The target is the 3-hydroxyacyl-[acyl-carrier-protein] dehydratase FabZ from an Armatimonadota bacterium.

Target sequence: MIDIEQIRDTIPHRYPFLLIDRILEIKEDGTQIVGMKNITANEKILQGHLPGQAVFPGALLVEHMAQVGCYLLMTKPEAKGKLAYFAAIDGVRFKRSAVPGDTLITTVTLIGGRRGIWKIKAETQVEGELVCRGDLTCALVDY

Starting minibinder sequence: GKEEKIEKIFKEAAKEYSKQGDEDAIAAALVFNNIAELLKSMDKDPDPDNDISIEQIIQEMIPFAAGRDPELAQRFLDAAQ

Modelled complex:
């Protein structure tokens, strides 16, 4: 389990854009990562366009998945001195909204990578129910 | 359409913030770039089974961006007309 301080040391994201609370697991072969984020009632980020309903924004579900993937890529030797930048996001499916009280559990799987270009598949679940999924393409660029 | 204009605004904002170079600006640039890529993807390949529409994404993200950058919010309002 990797805490917030180690996450802040690994990826450049900062409040209010840091959307990972913990990394729960990274597979030994470096092909899969599991991250989490709690959604709380007191988050400023819930300023969505749905008065009377506190819903975690859909684009930020995708951003959360991207940051979990970014963490995995930033642990690789090839990423030293570089920044993970998403060149494409594809195949996004939103299956339900996430709300305060939910814990996002996000699994990112590395599909392939070559010459600083990486493809990942991400899925986010709440209590075992699929919330969001997508395919992301990340470029490693000098920082 | 409106979707393309909003995507372009997020893309431009991402470029502007990445030129500033400080940690907060780089973090914002990364987020705005991803919003732009999401909007591009949803506009290019719409999925009628999505529980959250591209219009809802735009509506949710405009106030979020405006909370950081009121000038950016004005650019979105201008694009909506």
């Amino acid at each position: 389990m990797i805490d917030i301080e180690q996450i802040r040391d690994t990826i450049p994201h900062r409040y209010p854009f840091l959307l990972i609370d913990r990394i729960l697991e990274i597979k030994e072969d470096g092909t899969q990562i599991v991250g989490m984020k709690n959604i709380t009632a007191n988050e400023k980020i819930l300023q969505g366009h749905l008065p009377g309903q506190a819903v975690f924004p859909g684009a930020l579900l995708v951003e959360h998945m991207a940051q979990v993937g970014c963490y995995l890529l930033m642990t690789k030797p090839e990423a030293k001195g570089k920044l993970a930048y998403f060149a494409a996001i594809d195949g996004v499916r939103f299956k339900r909204s996430a709300v305060p009280g939910d814990t996002l559990i996000t699994t990112v799987t590395l599909i392939g990578g070559r010459r600083g270009i990486w493809k990942i598949k991400a899925e986010t679940q709440v209590e075992g129910e699929l919330v969001c999924r997508g395919d992301l393409t990340c470029a490693l660029v000098d920082y | 359409g409106k979707e393309e204009k909003i995507e372009k605004i997020f893309k431009e904002a991402a470029k502007e913030y990445s030129k500033q170079g400080d940690e907060d600006a780089i973090a914002a640039a990364l987020v705005f770039n991803n919003i732009a890529e999401l909007l591009k993807s949803m506009d290019k390949d719409p999925d009628p089974d999505n529980d959250i529409s591209i219009e809802q994404i735009i509506q949710e993200m405009i106030p979020f961006a405006a909370g950081r950058d009121p000038e950016l919010a004005q650019r979105f309002l201008d694009a909506a007309q």

All structures and outcomes here are computed predictions, not measurements, and real binding may differ.

## Trial 1: position 67

What does p.Gly67Met do in the binder's third helix, where the glycine has no lasting contact with the target?

The modelled interaction stays about the same, so the starting design remains the baseline. Met67 reaches the target's Pro16, Lys44 and Ile45, but covering this patch apparently adds little.

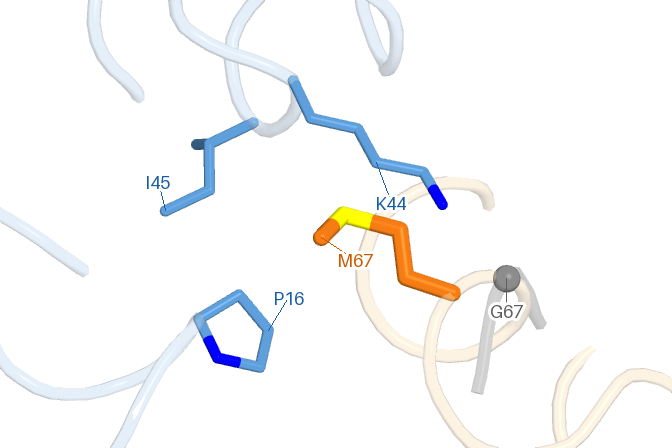
The p.Gly67Met replacement, with the old residue in gray, the new in orange, and target Pro16, Lys44 and Ile45 in blue. Here and below, any dashes link polar atoms that lie close in one sampled model; the text counts only contacts that most of the models share.

## Trial 2: position 64

Binder Phe64 rests against the target's hydrophobic Phe17, Ile45 and Leu60. What happens when p.Phe64Tyr adds a hydroxyl to its ring?

No clear change is predicted, and the baseline stands. Tyr64 keeps Phe17 and Ile45 but lets go of Leu60, suggesting that this patch does not demand an exact fit.

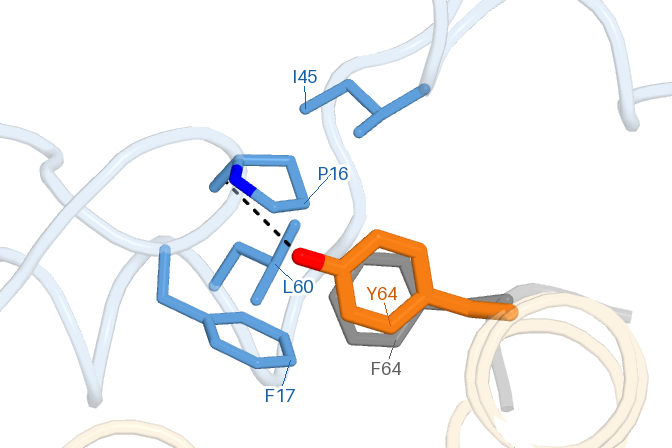
The p.Phe64Tyr replacement beside target Pro16, Phe17, Ile45 and Leu60.

## Trial 3: positions 26, 27 and 60

How do p.Ile26Val, p.Ala27Glu and p.Glu60Gln fare together? In the baseline, Ile26 grazes target Leu83, Ala27 lies against target His13, and Glu60 meets target Pro57 while hydrogen-bonding to the backbone of Gly58.

They bring a predicted loss and are dropped. Val26 has no stable contact, Gln60 keeps the glutamate's partners, and Glu27 presses against target His13, Arg14 and Phe17, with a hydrogen bond to the Arg14 backbone. Enclosing a charge there may be costly, but no single replacement can be blamed.

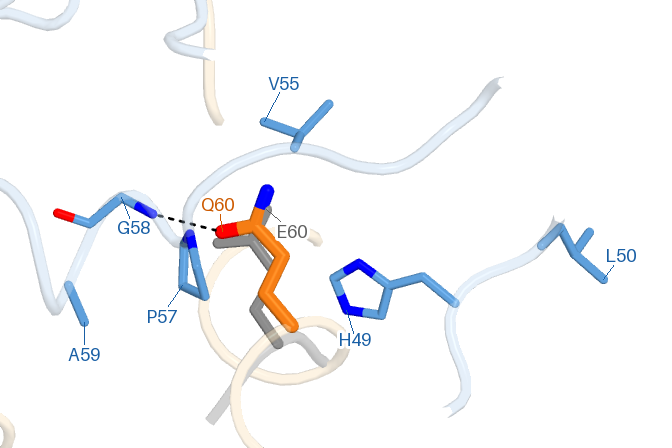
The p.Glu60Gln replacement near target His49, Pro57, Gly58 and Ala59.

## Trial 4: position 63

Pro63, in the binder's third helix, only brushes target His49. Does p.Pro63Thr matter?

The prediction hardly moves, and proline stays. Thr63 makes no consistent contact, which fits a position contributing little to the interface.

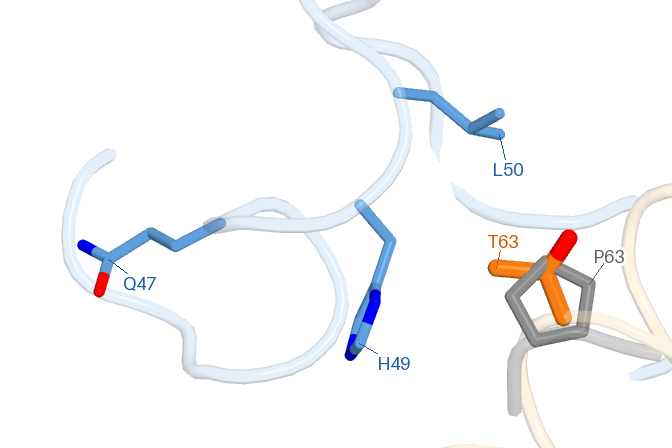
The p.Pro63Thr replacement with target Gln47, His49 and Leu50.

## Trial 5: position 30

What follows from p.Leu30Lys, where a leucine of the binder's second helix leans on target Leu83?

The modelled interaction gets weaker, so leucine is retained. Lys30 merely skims target Pro12, His13, Leu83 and Ala84, and binder Asn33 loses its hold on target Tyr85 and the Phe86 backbone. A flexible, charged side chain probably settles poorly on this largely nonpolar surface.

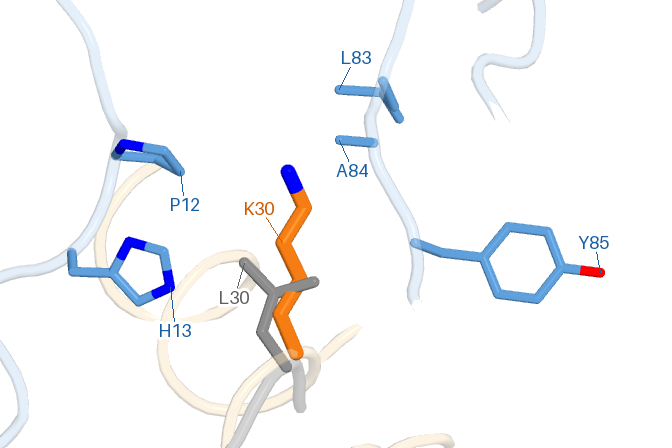
The p.Leu30Lys replacement among target Pro12, His13, Leu83, Ala84 and Tyr85.

## Trial 6: position 51

Asp51, in a binder loop, pairs backbone to backbone with target Phe94 and lies along Lys95 and Arg96. What does p.Asp51Ile bring?

It brings a predicted gain and enters the baseline. Ile51 preserves those contacts and also nestles against Phe94, while binder Asn50 now touches target Arg93. The branched hydrocarbon plausibly reinforces the backbone pairing, and a negative charge seems unnecessary despite the basic neighbours.

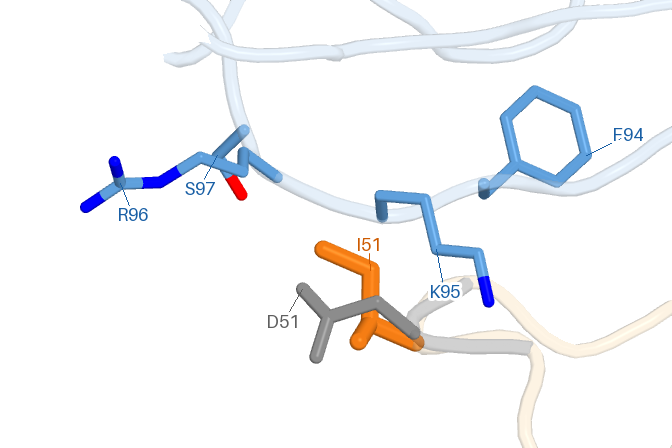
The p.Asp51Ile replacement alongside target Phe94, Lys95, Arg96 and Ser97.

## Trial 7: position 67

With Ile51 in place and binder Gly67 still lacking a steady partner, how does p.Gly67Met fare?

This time there is a predicted loss, and glycine stays. Met67 again meets target Pro16, Lys44 and Ile45, while binder Met61 parts from target Leu60. The helix may sit differently, though the contacts do not clearly explain the contrast with trial 1.

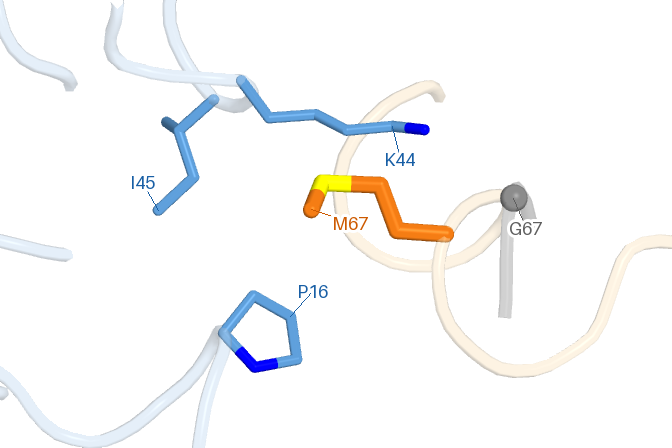
The p.Gly67Met replacement near target Pro16, Lys44 and Ile45, with the old binder laid onto the new pose.

## Trial 8: position 30

Binder Leu30 now touches target His13 and Leu83. What comes of switching to its isomer with p.Leu30Ile?

The result is a weaker modelled interaction, and the baseline is unchanged. Ile30 contacts target Pro12, His13 and Tyr85 but misses Leu83, and binder Asn34 leaves target Ile89. Lysine also loosened both contacts, so leucine's shape probably matters as well as its hydrophobicity.

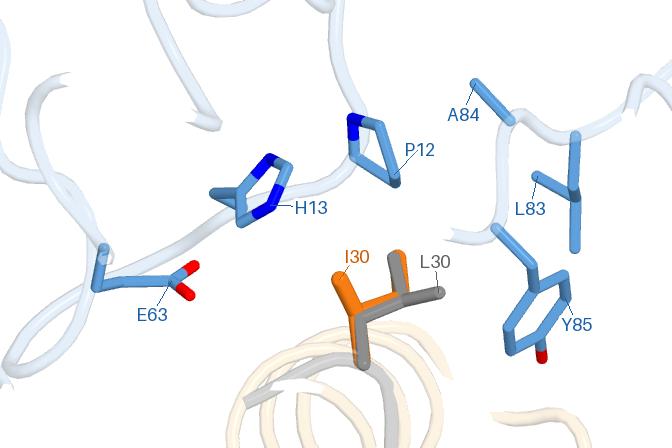
The p.Leu30Ile replacement with target Pro12, His13, Leu83 and Tyr85.

## Trial 9: position 49

What is the effect of p.Asp49Gly, at a binder loop residue in only faint contact with target Phe94?

A loss is predicted, so aspartate remains. Gly49 is just as marginal to the interface, but binder Met61 slips off target Pro57 and Leu60. Glycine may make the loop too flexible; the local contacts offer no explanation.

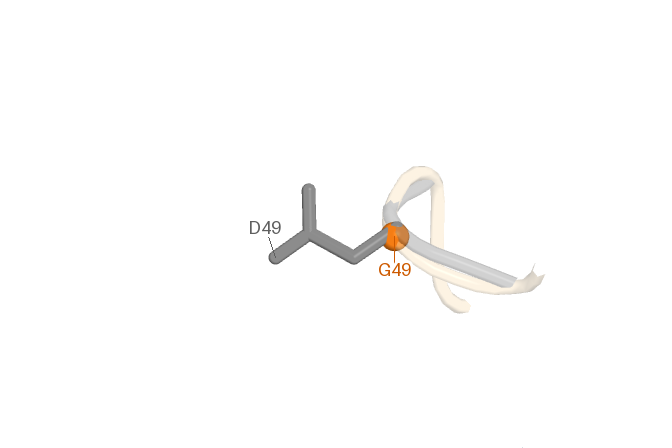
The p.Asp49Gly replacement, with no target residue near enough to be drawn.

## Trial 10: positions 21 and 41

Binder Gly21 sits in a loop without a regular target partner, whereas Ser41 hydrogen-bonds to the backbone of target Ile89. What do p.Gly21Thr and p.Ser41Ala do together?

They weaken the modelled interaction, and neither is kept. Thr21 finds no partner either, and Ala41 scarcely reaches Ile89. Losing the hydroxyl that held the target's strand is the likelier cause, although threonine could also strain the loop.

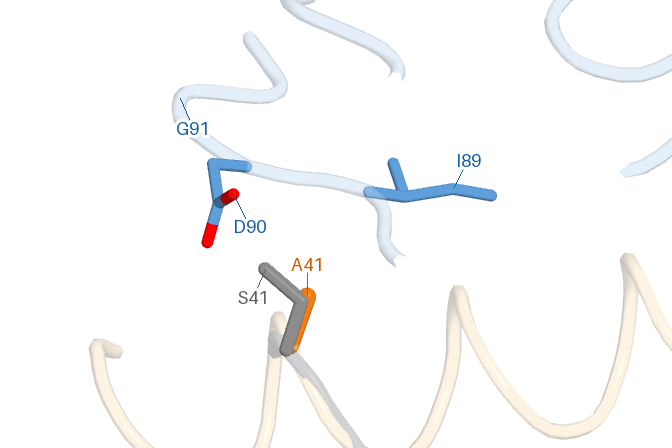
The p.Ser41Ala replacement next to target Ile89, Asp90 and Gly91.

## Trial 11: positions 51 and 64

What about p.Ile51Ser with p.Phe64Met? In this baseline, Ile51 runs along target Phe94, Lys95 and Arg96, and Phe64 rests on target Ile45.

The predicted interaction is about level, so the baseline holds. Ser51 keeps the backbone pairing and adds hydrogen bonds to the backbone of target Phe94 and Arg96, while Met64 covers target Phe17, Ile45 and Leu60. Polar bonds may substitute for isoleucine's packing, or the replacements may offset each other.

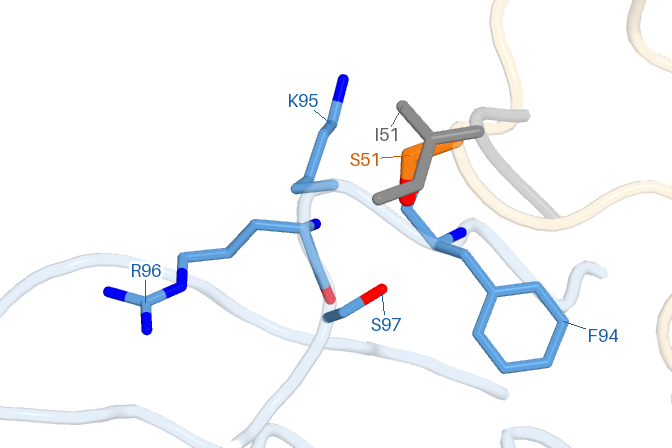
The p.Ile51Ser replacement beside target Phe94, Lys95, Arg96 and Ser97.

## Trial 12: position 27

Binder Ala27 is in light contact with target Pro12, His13 and Arg14. How does the design respond to p.Ala27Ser?

The modelled interaction gets stronger, and serine is carried forward. Ser27 hydrogen-bonds to the backbone of target Arg14, probably securing that loop with little added bulk. Glu27 also bonded there in trial 3, but came with more size, a charge and other replacements.

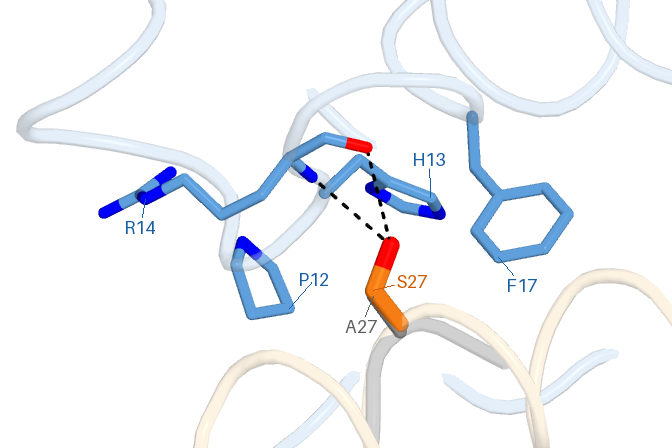
The p.Ala27Ser replacement among target Pro12, His13, Arg14 and Phe17.

## Trial 13: positions 37 and 64

What results from combining p.Glu37Leu and p.Phe64Ile? Beforehand, Glu37 lies over target Ala87 and Ile89, and Phe64 over target Phe17, Ile45 and Leu60.

The pair gives a predicted gain, and both join the baseline. Leu37 spans the target's strand from Phe86 to Ile89, while Ile64 retains Phe17 and Ile45. Leucine would seem to suit that nonpolar stretch better than glutamate, but neither replacement is tested alone.

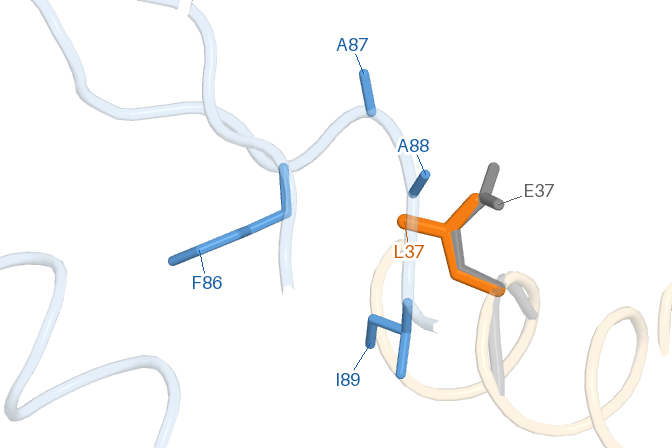
The p.Glu37Leu replacement against target Phe86, Ala87, Ala88 and Ile89.

## Trial 14: positions 35, 67 and 76

Binder Ile35 just reaches target Ala59, while Gly67 and the fourth helix's Phe76 have no persistent target contact. What happens with p.Ile35Phe, p.Gly67Met and p.Phe76Val?

Together they strengthen the modelled interaction and form the new baseline. Phe35 settles on target Ala59 and Leu60, Met67 meets target Pro16 and Ile45, and Val76 stays out of the interface. Binder Glu60 also gains a hydrogen bond to the Ala59 backbone. Broader hydrophobic coverage may be responsible, but Met67 did not help alone, so the credit belongs to the combination.

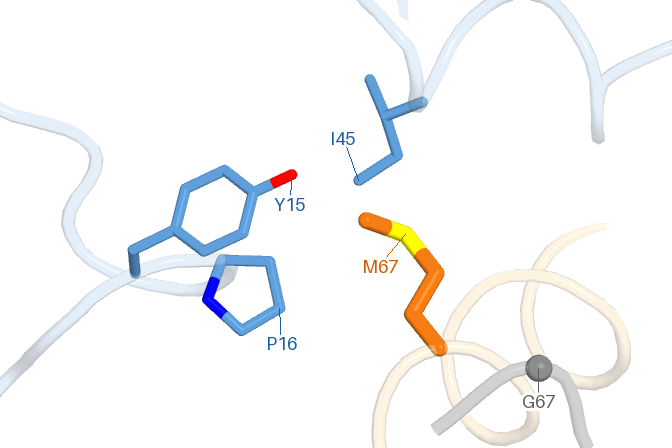
The p.Gly67Met replacement with target Tyr15, Pro16 and Ile45.

## Trial 15: positions 31, 37 and 44

How do p.Val31Glu, p.Leu37Phe and p.Lys44Arg act together? Binder Val31 touches target Phe17 and Glu63, Leu37 covers target Phe86 to Ile89, and binder Lys44 forms a salt bridge with target Asp90.

The outcome is a predicted loss, and all are set aside. Glu31 keeps valine's neighbours but puts a negative charge close to Glu63, Phe37 covers the same strand, and Arg44 loses the salt bridge. Repulsion and the missing bridge are both plausible causes that this trial cannot separate.

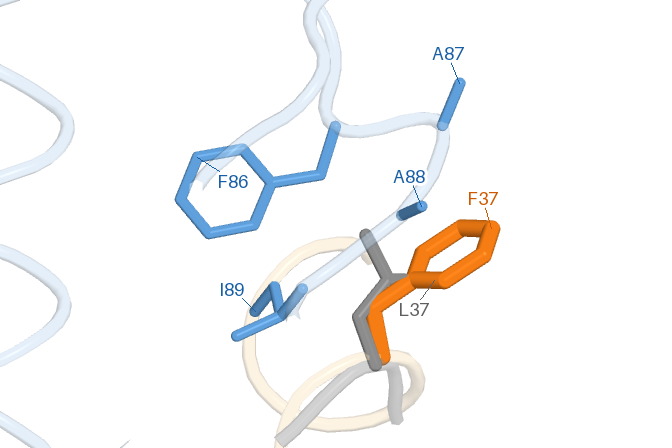
The p.Leu37Phe replacement over target Phe86, Ala87, Ala88 and Ile89.

## Trial 16: position 38

Binder Leu38 sits among target Ala59, Val62 and Val92. Does p.Leu38Met make a difference?

Neither gain nor loss is predicted, and leucine stays. Met38 holds Ala59 and Val62 but not Val92, and binder Phe35 leaves target Leu60. The site appears to tolerate another hydrophobic chain of similar size.

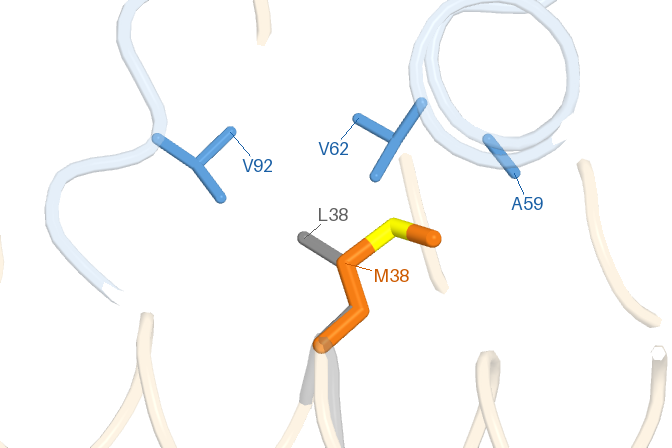
The p.Leu38Met replacement amid target Ala59, Val62 and Val92.

## Trial 17: positions 47 and 63

What do p.Asp47Glu and p.Pro63Gly change, given that Asp47 forms a salt bridge with target Arg93 and Pro63 now grazes target Gly48?

The modelled interaction is much as before, and neither is adopted. Gly63 has no lasting contact, and Glu47 maintains the salt bridge, suggesting that either acidic side chain can serve.

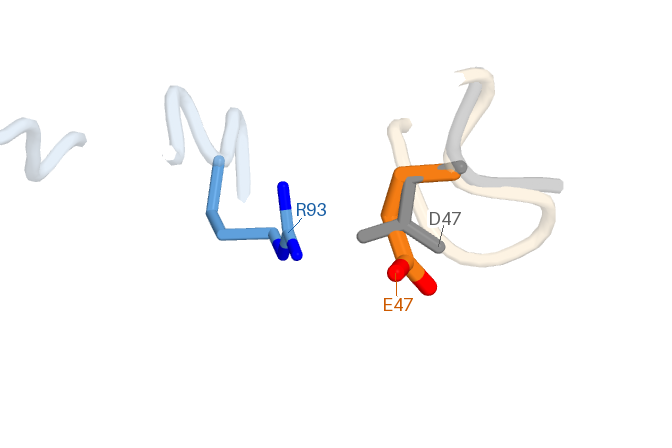
The p.Asp47Glu replacement beside target Arg93.

## Trial 18: position 31

Binder Val31 lies against target Phe17 and Glu63. What does the extra carbon of p.Val31Ile do?

It leaves the prediction essentially unchanged, so valine remains. Ile31 has the same partners, implying room for a slightly larger uncharged residue.

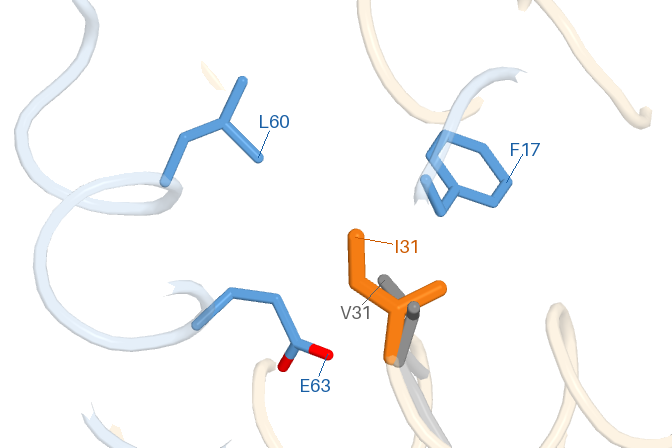
The p.Val31Ile replacement near target Phe17, Leu60 and Glu63.

## The overall best

Which design comes out on top?

It is the baseline from trial 14, with a large predicted gain over the start and a confidently modelled interface. It carries p.Ala27Ser, p.Ile35Phe, p.Glu37Leu, p.Asp51Ile, p.Phe64Ile, p.Gly67Met and p.Phe76Val.

Final sequence: GKEEKIEKIFKEAAKEYSKQGDEDAISAALVFNNFALLLKSMDKDPDPDNIISIEQIIQEMIPIAAMRDPELAQRVLDAAQ

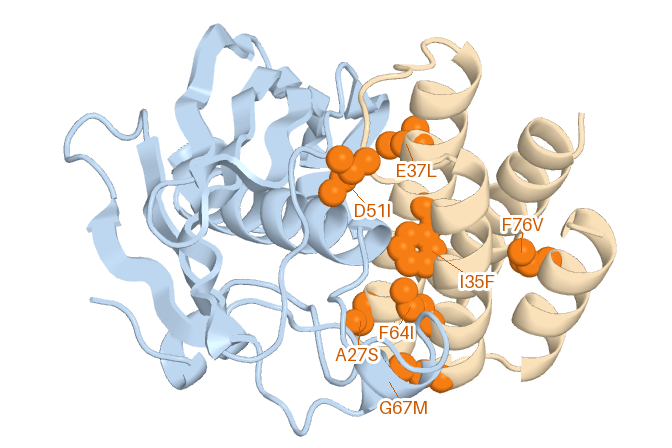
The whole final complex, with the target pale blue, the binder pale orange and the side chains that differ from the start as orange spheres.

## The target's preferences

What does this FabZ want from a binder?

Along the binder's second helix, the predictions favor hydrophobic packing flanked by hydrogen bonds to the target's backbone. Leu30 is preferred to lysine or isoleucine beside target Leu83, valine or isoleucine suits position 31, and leucine or methionine suits position 38. Phe35 and Leu37 extend this nonpolar face, though their support comes only from combined replacements. Ser27 bonds to target Arg14 and Ser41 to target Ile89, while the unvaried Asn33 and Asn34 bond to target Tyr85, Phe86 and Glu63.

In the following loop, they favor backbone pairing with target Phe94, with isoleucine rather than aspartate at binder position 51, and accept either acid at position 47 opposite target Arg93. In the third helix, Glu60 holds the backbone of target Gly58 and Ala59, and position 64 accepts several largely hydrophobic side chains near target Phe17.

The predictions disfavor glycine at binder position 49 and give no support to Met67 on its own. Less certainly, since other replacements came with them, they argue against glutamate at position 27 or 31, removing the Ser41 hydroxyl, and breaking the salt bridge between binder Lys44 and target Asp90.